Substitutions in a minibinder against a Chloroflexota metal-dependent hydrolase

The target was a metal-dependent hydrolase from Chloroflexota, or possibly one domain of it: MPDTKQTLTDANGRQITVLVRHDKRLKKSSRWGWQPDGTILLRVPFRLPKRSIAQLLDQIAAQLQKQEKIAERRTDAELQQRAEYLNQKHFGGKIEWKAIRWVGNMNHRLGSCTNGGPTDGHIRISDKIKGWPQWVVDAVIAHELVHRLHPHHSAEFWATLKAGYPLTERARGFIEGMGFAEGQSYEDD

The starting binder was: MVDEETVEGALLFAEFRFNVKISRYEARQEGNKVIVRVFARNSDDLLFFIYMVVDLKTKTFSPEVSIPFSNDESLFDEVMKESE

Modelled complex:
């Protein structure tokens, strides 16, 4: 049977093409995953009813939309509150910054912190991660907060960050994994 | 011996991306490829069997979710063999 196309909407409102392919090797399951070009390949047993395929597509769509709901709740005010919580919990309340906000104009970094000049103490967090797990978002916030103490990625910067935020290495692993899966590379600030 | 950091990263990705809770997994390494077979369920208690290959040389990652037609945990090995 020939492949067919369907369209789903992801967590960012972006449309995703789903290719539906019948695969005679499948007997007791259906399979789906992302292709390198960003499409989803849904493989189903030979002659699986169209109603069952539609139910699988609805299931996939529901999984994709949960992350959009999380992102909608994460405002700049919430970001500020989160930064304050992390500062108190992990850094003794000693870090000072002037502003923190979500930005949409970062292509290859997940955050930045300006030290000096007209925007001294301004922290920016990429809105690409707005729907990511909180412990990963927290790691990015903590990284930028530590730049207020250590502007460069010195041994002191890493020692301070790792001592303050214990999940630092785990979050870096997650970020790298997301880059592999999405065909992107994310740089340290 | 298997690259444990890669396995942990793959598991965290799978839980996030597929919105599932993993109850068990099997991992092995074949040269540059880390292969992870995952047994998971979503919030509706539906089974998700996830097959993931991380290629450390090419830095690629190709996860595939298998949804068995019955909610039968004993199908794990049979369904996973269909991917291999």
């Amino acid at each position: 049977m020939p492949d067919t196309k369907q369209t789903l909407t992801d967590a960012n409102g972006r449309q995703i093409t789903v290719l539906v392919r019948h695969d005679k090797r499948l007997k007791k399951s259906s399979r789906w995953g992302w292709q390198p070009d960003g499409t989803i390949l849904l493989r189903v047993p030979f002659r699986l009813p169209k109603r069952s395929i539609a139910q699988l597509l609805d299931q996939i769509a529901a999984q994709l939309q949960k992350q959009e709901k999380i992102a909608e709740r994460r405002t700049d005010a919430e970001l500020q509150q989160r930064a304050e919580y992390l500062n108190q919990k992990h850094f003794g309340g000693k870090i000072e910054w002037k502003a923190i906000r979500w930005v949409g104009n970062m292509n290859h970094r997940l955050g930045s912190c300006t030290n000096g000049g007209p925007t001294d103490g301004h922290i920016r967090i990429s809105d690409k991660i707005k729907g990511w797990p909180q412990w990963v978002v927290d790691a990015v916030i903590a990284h930028e907060l530590v730049h207020r103490l250590h502007p460069h990625h010195s041994a002191e910067f890493w020692a301070t960050l790792k001592a303050g935020y214990p999940l630092t290495e785990r979050a870096r692993g997650f970020i790298e994994g997301m880059g592999f899966a999405e065909g992107q590379s994310y740089e340290d600030d | 011996m298997v690259d444990e950091e890669t396995v942990e990263g793959a598991l965290l990705f799978a839980e996030f991306r597929f919105n599932v809770k993993i109850s068990r997994y099997e991992a092995r390494q074949e040269g540059n490829k880390v292969i992870v077979r995952v047994f998971a369920r979503n919030s509706d208690d539906l089974l998700f069997f996830i097959y993931m290959v991380v290629d450390l040389k090419t830095k690629t990652f190709s996860p595939e979710v298998s949804i068995p037609f019955s909610n039968d945990e004993s199908l794990f090995d049979e369904v996973m063999k269909e991917s291999e």

All structures and effects described here were computed rather than measured, so real binding may differ.

1. The first mutant changed binder lysine 59 to arginine and serine 66 to phenylalanine, and was predicted to bind more tightly than the starting template. Lys59 had rested on target Phe180, whereas Arg59 formed a salt bridge with target Glu176, despite the like charge of target Arg172 nearby. Phe66 still lay against target Arg31, without serine's hydrogen bond. The new bridge may have helped, but neither substitution was tested alone. Both entered the template.

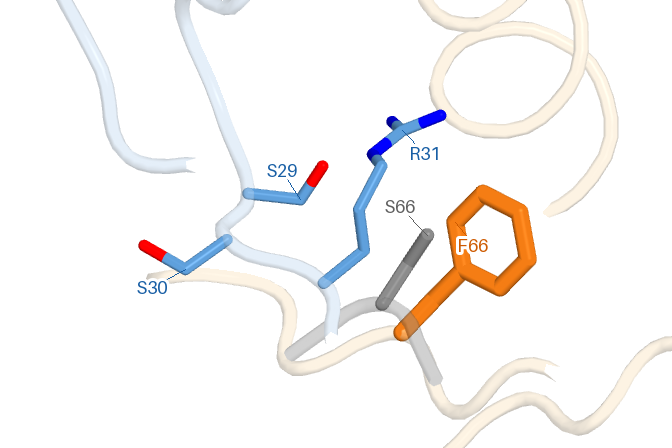
Serine 66 to phenylalanine, with the old side chain in gray, the new in orange, and target Ser29, Ser30 and Arg31 in blue. Here and below, any dashes link polar atoms that lie close in one sampled model; the discussion ignores those that don't recur across predictions.

2. Changing binder phenylalanine 61 to methionine was predicted to boost binding. In the template, this strand residue lay against target Glu176 and Gly177. Methionine instead met target Phe180 and Ala181 and made a backbone hydrogen bond with Phe180. Its flexibility probably let the strand settle better than a rigid ring allowed. Met61 was kept.

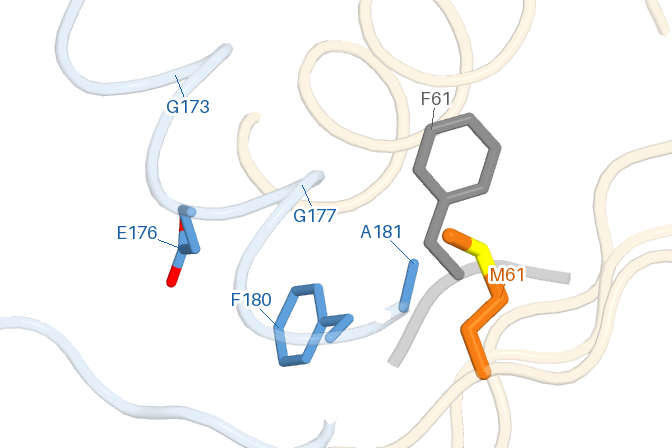
Phenylalanine 61 to methionine, with target Glu176, Gly177, Phe180 and Ala181.

3. With leucine 12 changed to phenylalanine and proline 68 to alanine, the binder was predicted to bind more weakly. Phe12, in the first helix, retained target Trp135, Arg170 and Phe174 and added Gly173, while position 68 stayed peripheral. Elsewhere, binder Phe13 lost target Gly177, and binder Phe48 lost target Gln59 and Gln63. Either a bulkier ring or a looser backbone could have disturbed the fit. The template stood.

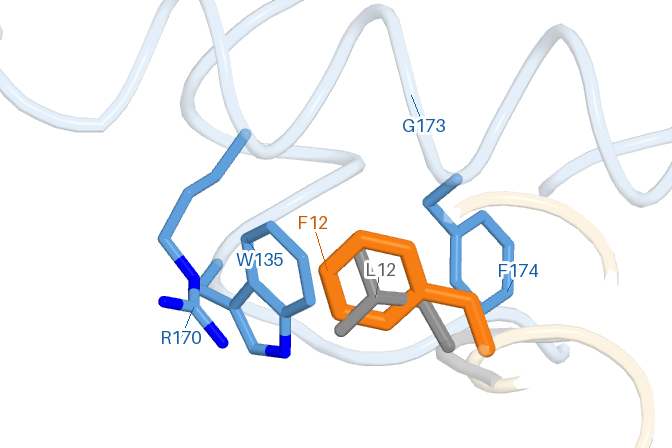
Leucine 12 to phenylalanine, with target Trp135, Arg170, Gly173 and Phe174.

4. Together, binder arginine 59 to lysine, isoleucine 67 to phenylalanine and leucine 75 to valine were predicted to diminish binding. Lys59 gave up the salt bridge to target Glu176, and Val75 lost a glancing contact with target Lys28. Phe67 extended its packing to target Ser30, Gln59 and Ile60. The missing bridge was a plausible cause, though not an isolated one. None was retained.

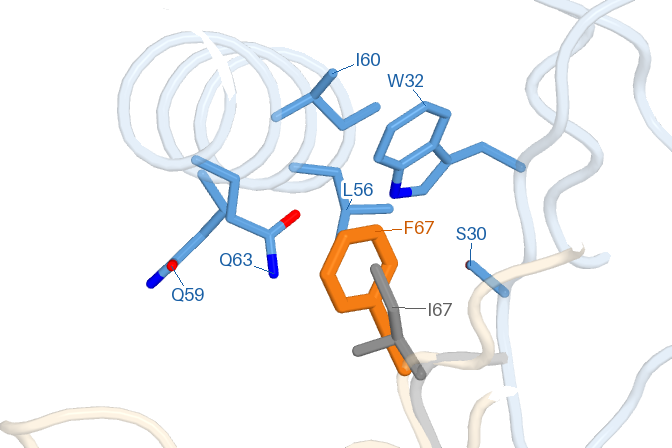
Isoleucine 67 to phenylalanine, with target Ser30, Trp32, Leu56, Gln59 and Ile60.

5. The mutant changing binder glycine 9 to serine was predicted to bind more tightly. Glycine had only grazed target Gly173 and Gly177, whereas serine hydrogen-bonded to the backbone of Gly173. Glycines leave a helix's backbone exposed, which likely made this target surface a good match for a small polar side chain. Ser9 joined the template.

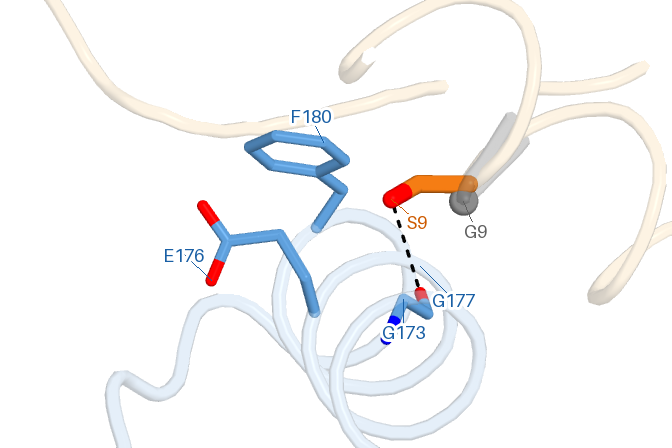
Glycine 9 to serine, with target Gly173, Glu176 and Gly177.

6. Changing binder glutamate 5 to lysine, phenylalanine 48 to asparagine and phenylalanine 66 back to serine was predicted to boost binding. Position 5 had no stable target contact before or after. Asn48 largely withdrew from target Gln59 and Gln63, and Ser66 from target Arg31, which gained a salt bridge with binder Glu82. Removing rings from these polar surroundings may have helped, but the individual contributions were unresolved. This became the template.

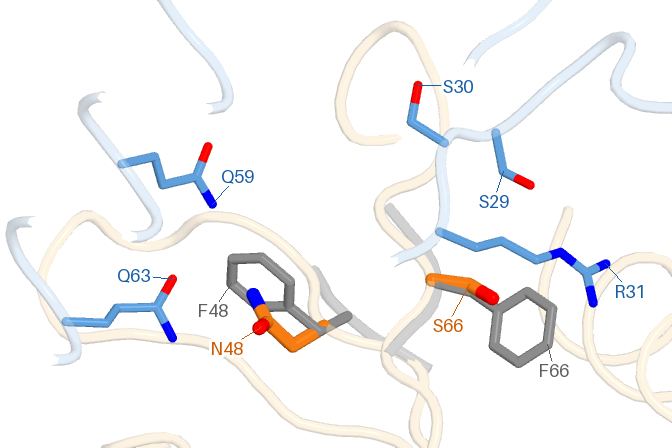
Phenylalanine 66 to serine and phenylalanine 48 to asparagine, with target Arg31, Gln59 and Gln63.

7. Binder valine 65 to leucine left predicted binding about the same. Both residues leaned on target Trp32 and hydrogen-bonded to it backbone to backbone. Such strand pairing apparently tolerated a slightly longer aliphatic side chain without profiting from it. The template kept Val65.

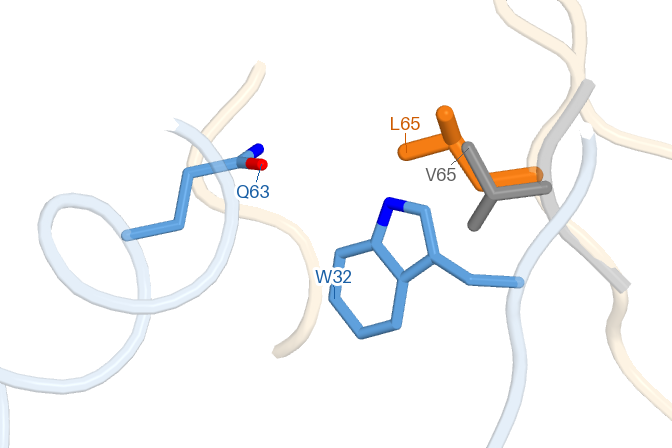
Valine 65 to leucine, with target Trp32 and Gln63.

8. A mutant combining binder arginine 17 to lysine, serine 66 to glycine and phenylalanine 69 to methionine was predicted to bind about as tightly as the template. Lys17 still met target Trp34, and position 66 remained marginal. In the loop, Met69 let go of target Ser29, Pro45 and Leu48 but preserved the packing and backbone hydrogen bond with Lys28, perhaps the more important interactions. Nothing was carried forward.

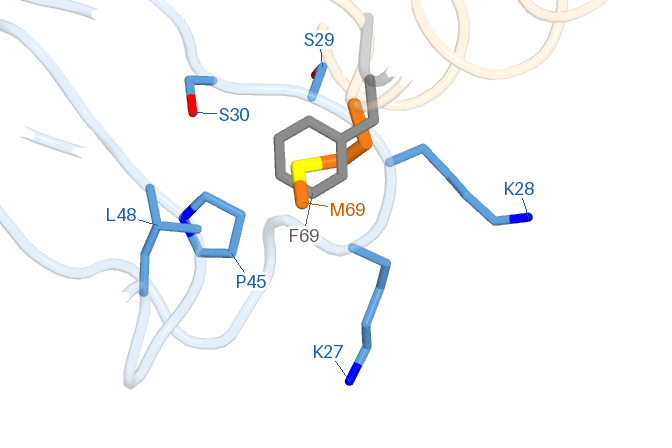
Phenylalanine 69 to methionine, with target Lys28, Ser29, Pro45 and Leu48.

9. Predicted binding was essentially unchanged by binder isoleucine 67 to leucine. Leucine maintained the backbone hydrogen bond with target Ser30 and the contact with Leu56, and also reached Trp32. These equally sized hydrophobic side chains seemed interchangeable here, and Ile67 stayed.

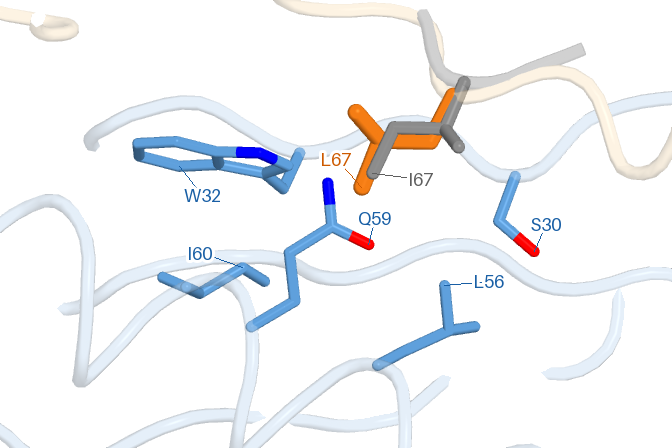
Isoleucine 67 to leucine, with target Ser30, Trp32 and Leu56.

10. Changing binder phenylalanine 16 to tryptophan made no clear difference to predicted binding. Either ring nestled among target Gln67, Trp132, Pro133, Phe174 and Met178. Trp16 lost target Gly131 and hydrogen-bonded to Gln67 through its backbone. This largely hydrophobic pocket appeared to accept the extra bulk without rewarding it, and Phe16 remained.

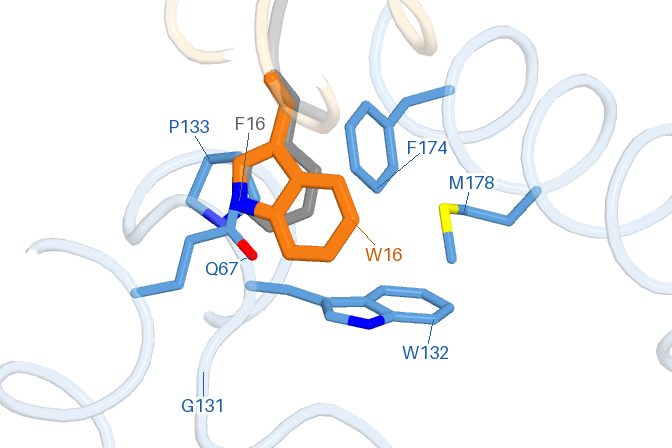
Phenylalanine 16 to tryptophan, with target Gln67, Trp132, Pro133, Phe174 and Met178.

11. With phenylalanine 69 changed to tryptophan, the binder was predicted to bind much as before. Like methionine, tryptophan lost target Ser29, Pro45 and Leu48 while holding on to Lys28 and its backbone. That again suggested the wider packing of Phe69 was dispensable. The template was unchanged.

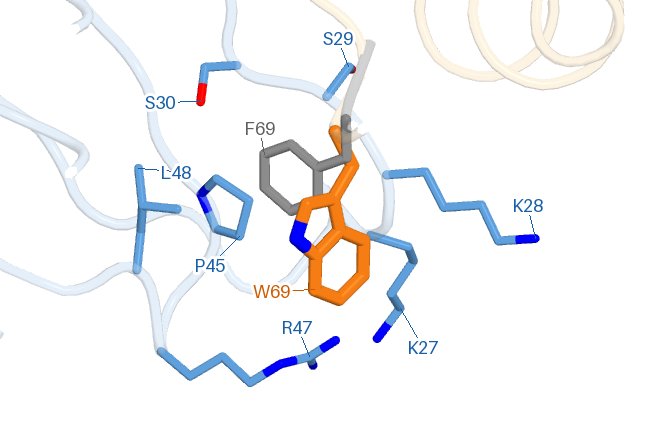
Phenylalanine 69 to tryptophan, with target Lys28, Ser29, Pro45 and Leu48.

12. Binder glutamate 8 to valine was predicted neither to boost nor to diminish binding appreciably. Glu8 had formed a salt bridge with target Arg170, which valine merely brushed. Water competes for charged groups, so this bridge may have offered little net benefit. Glu8 stayed in the template.

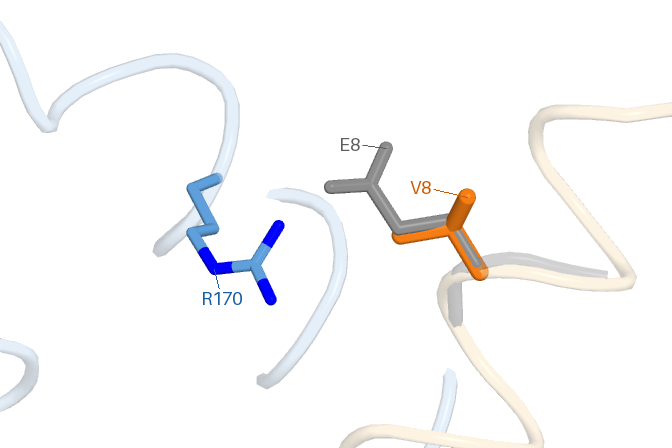
Glutamate 8 to valine, with target Arg170.

13. Changing binder serine 9 to arginine was predicted to diminish binding. Arginine lay against target Gly173 and formed a salt bridge with Glu176, but the hydrogen bond to Gly173 disappeared, and binder Phe13 lost target Gly177. The long side chain probably hindered the close approach of the helices. Ser9 was retained.

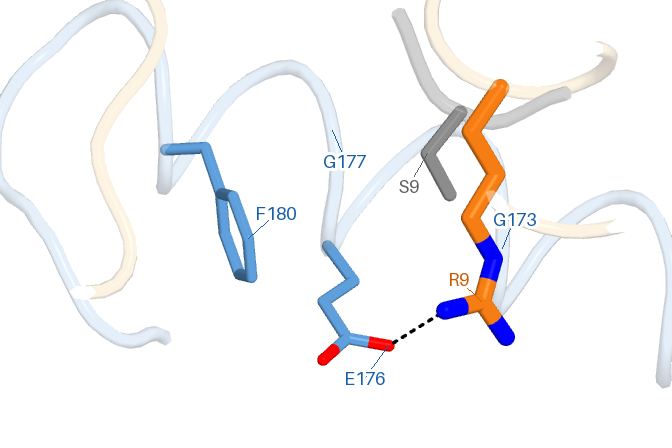
Serine 9 to arginine, with target Gly173, Glu176 and Gly177.

14. The mutant pairing binder arginine 59 to glycine with isoleucine 67 to phenylalanine was predicted to bind more weakly. Glycine surrendered the bridge to target Glu176 and most contact with Phe180. Phe67 spread onto target Ser30, Trp32, Leu42, Gln59 and Ile60, while binder Phe69 lost its packing and backbone bond with target Lys28. The ring may have displaced the loop, but as in mutant 4, its effect was entangled with removing Arg59. Neither substitution was kept.

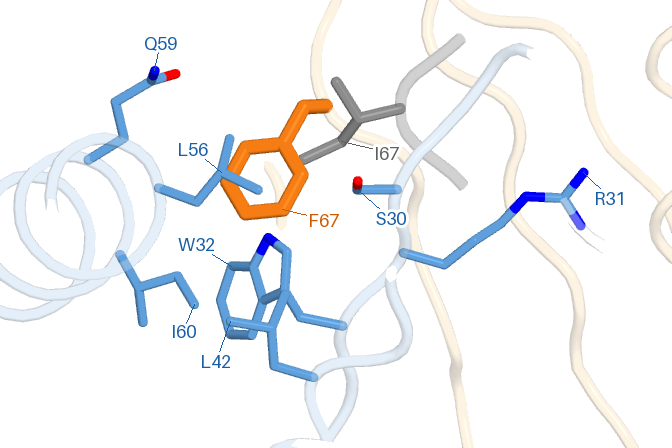
Isoleucine 67 to phenylalanine, with target Trp32, Leu42, Leu56, Gln59 and Ile60.

15. Binder threonine 6 to phenylalanine was predicted to diminish binding. Threonine, in the first helix, had scarcely reached target Phe180, whereas the ring pressed against both Glu176 and Phe180. Binder Leu56 also gained contact with target Phe180. These added contacts did not explain the outcome. The template kept Thr6.

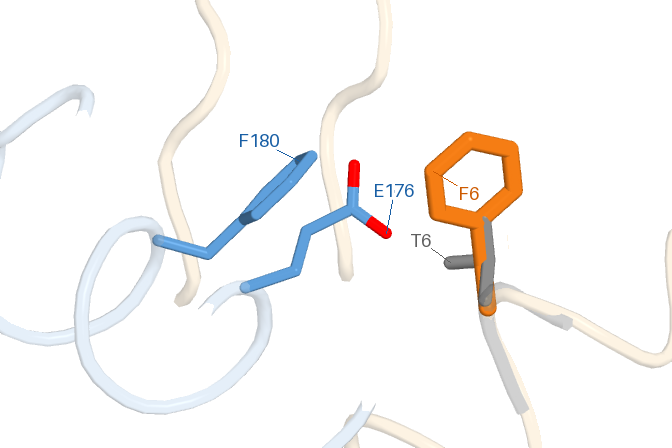
Threonine 6 to phenylalanine, with target Glu176 and Phe180.

16. With proline 68 changed to serine, the binder was predicted to bind more weakly. Both residues only skimmed target Lys28 and Ser29. Nearby contacts shifted, with binder Val79 losing target Ser29 and binder Ser66 settling on target Arg31. Proline may have usefully restrained the end of the strand, which would also fit mutant 3. Pro68 stayed.

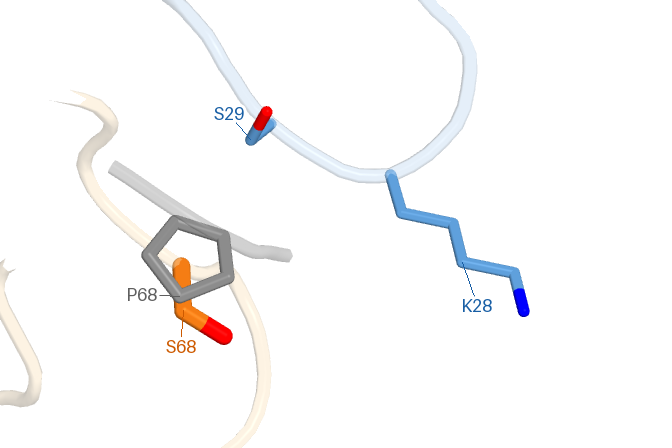
Proline 68 to serine, with target Lys28 and Ser29.

The best design overall was mutant 6, predicted to bind far more tightly than the start. It differed by Lys5, Ser9, Asn48, Arg59 and Met61: MVDEKTVESALLFAEFRFNVKISRYEARQEGNKVIVRVFARNSDDLLNFIYMVVDLKTRTMSPEVSIPFSNDESLFDEVMKESE

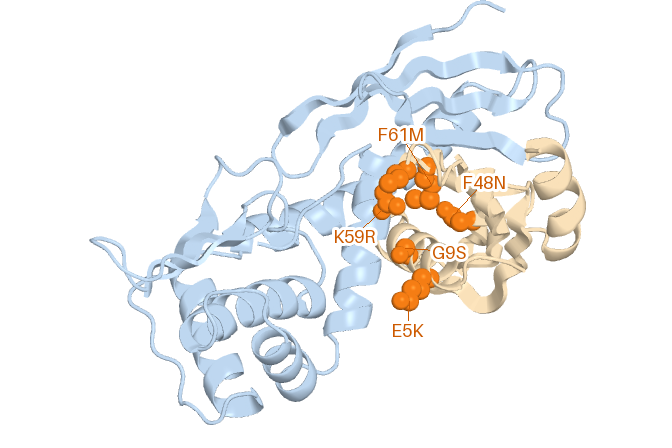
The final complex, with the target in pale blue, the binder in pale orange and side chains differing from the start as orange spheres.

Along the target helix from Arg170 to Ala181 and its neighboring pocket, the predictions favored hydrophobic packing by binder Leu12, Phe13 and an aromatic residue at position 16. The clearest individual gains in predicted binding came from a small hydrogen-bonding serine at binder position 9 and a flexible methionine at 61. Binder Arg59, opposite target Glu176, also appeared favorable, although it never changed alone.

Along target Lys28 to Trp32, the predictions favored backbone pairing through binder positions 65, 67 and 69. Aliphatic side chains suited 65 and 67, several large hydrophobic ones suited 69, and proline was preferred at 68. They argued against arginine at binder position 9 and phenylalanine at 6, and less certainly against phenylalanine at 12 or 67. Overall, they favored a close fit to the target's exposed backbone over larger side chains that simply touched more of it.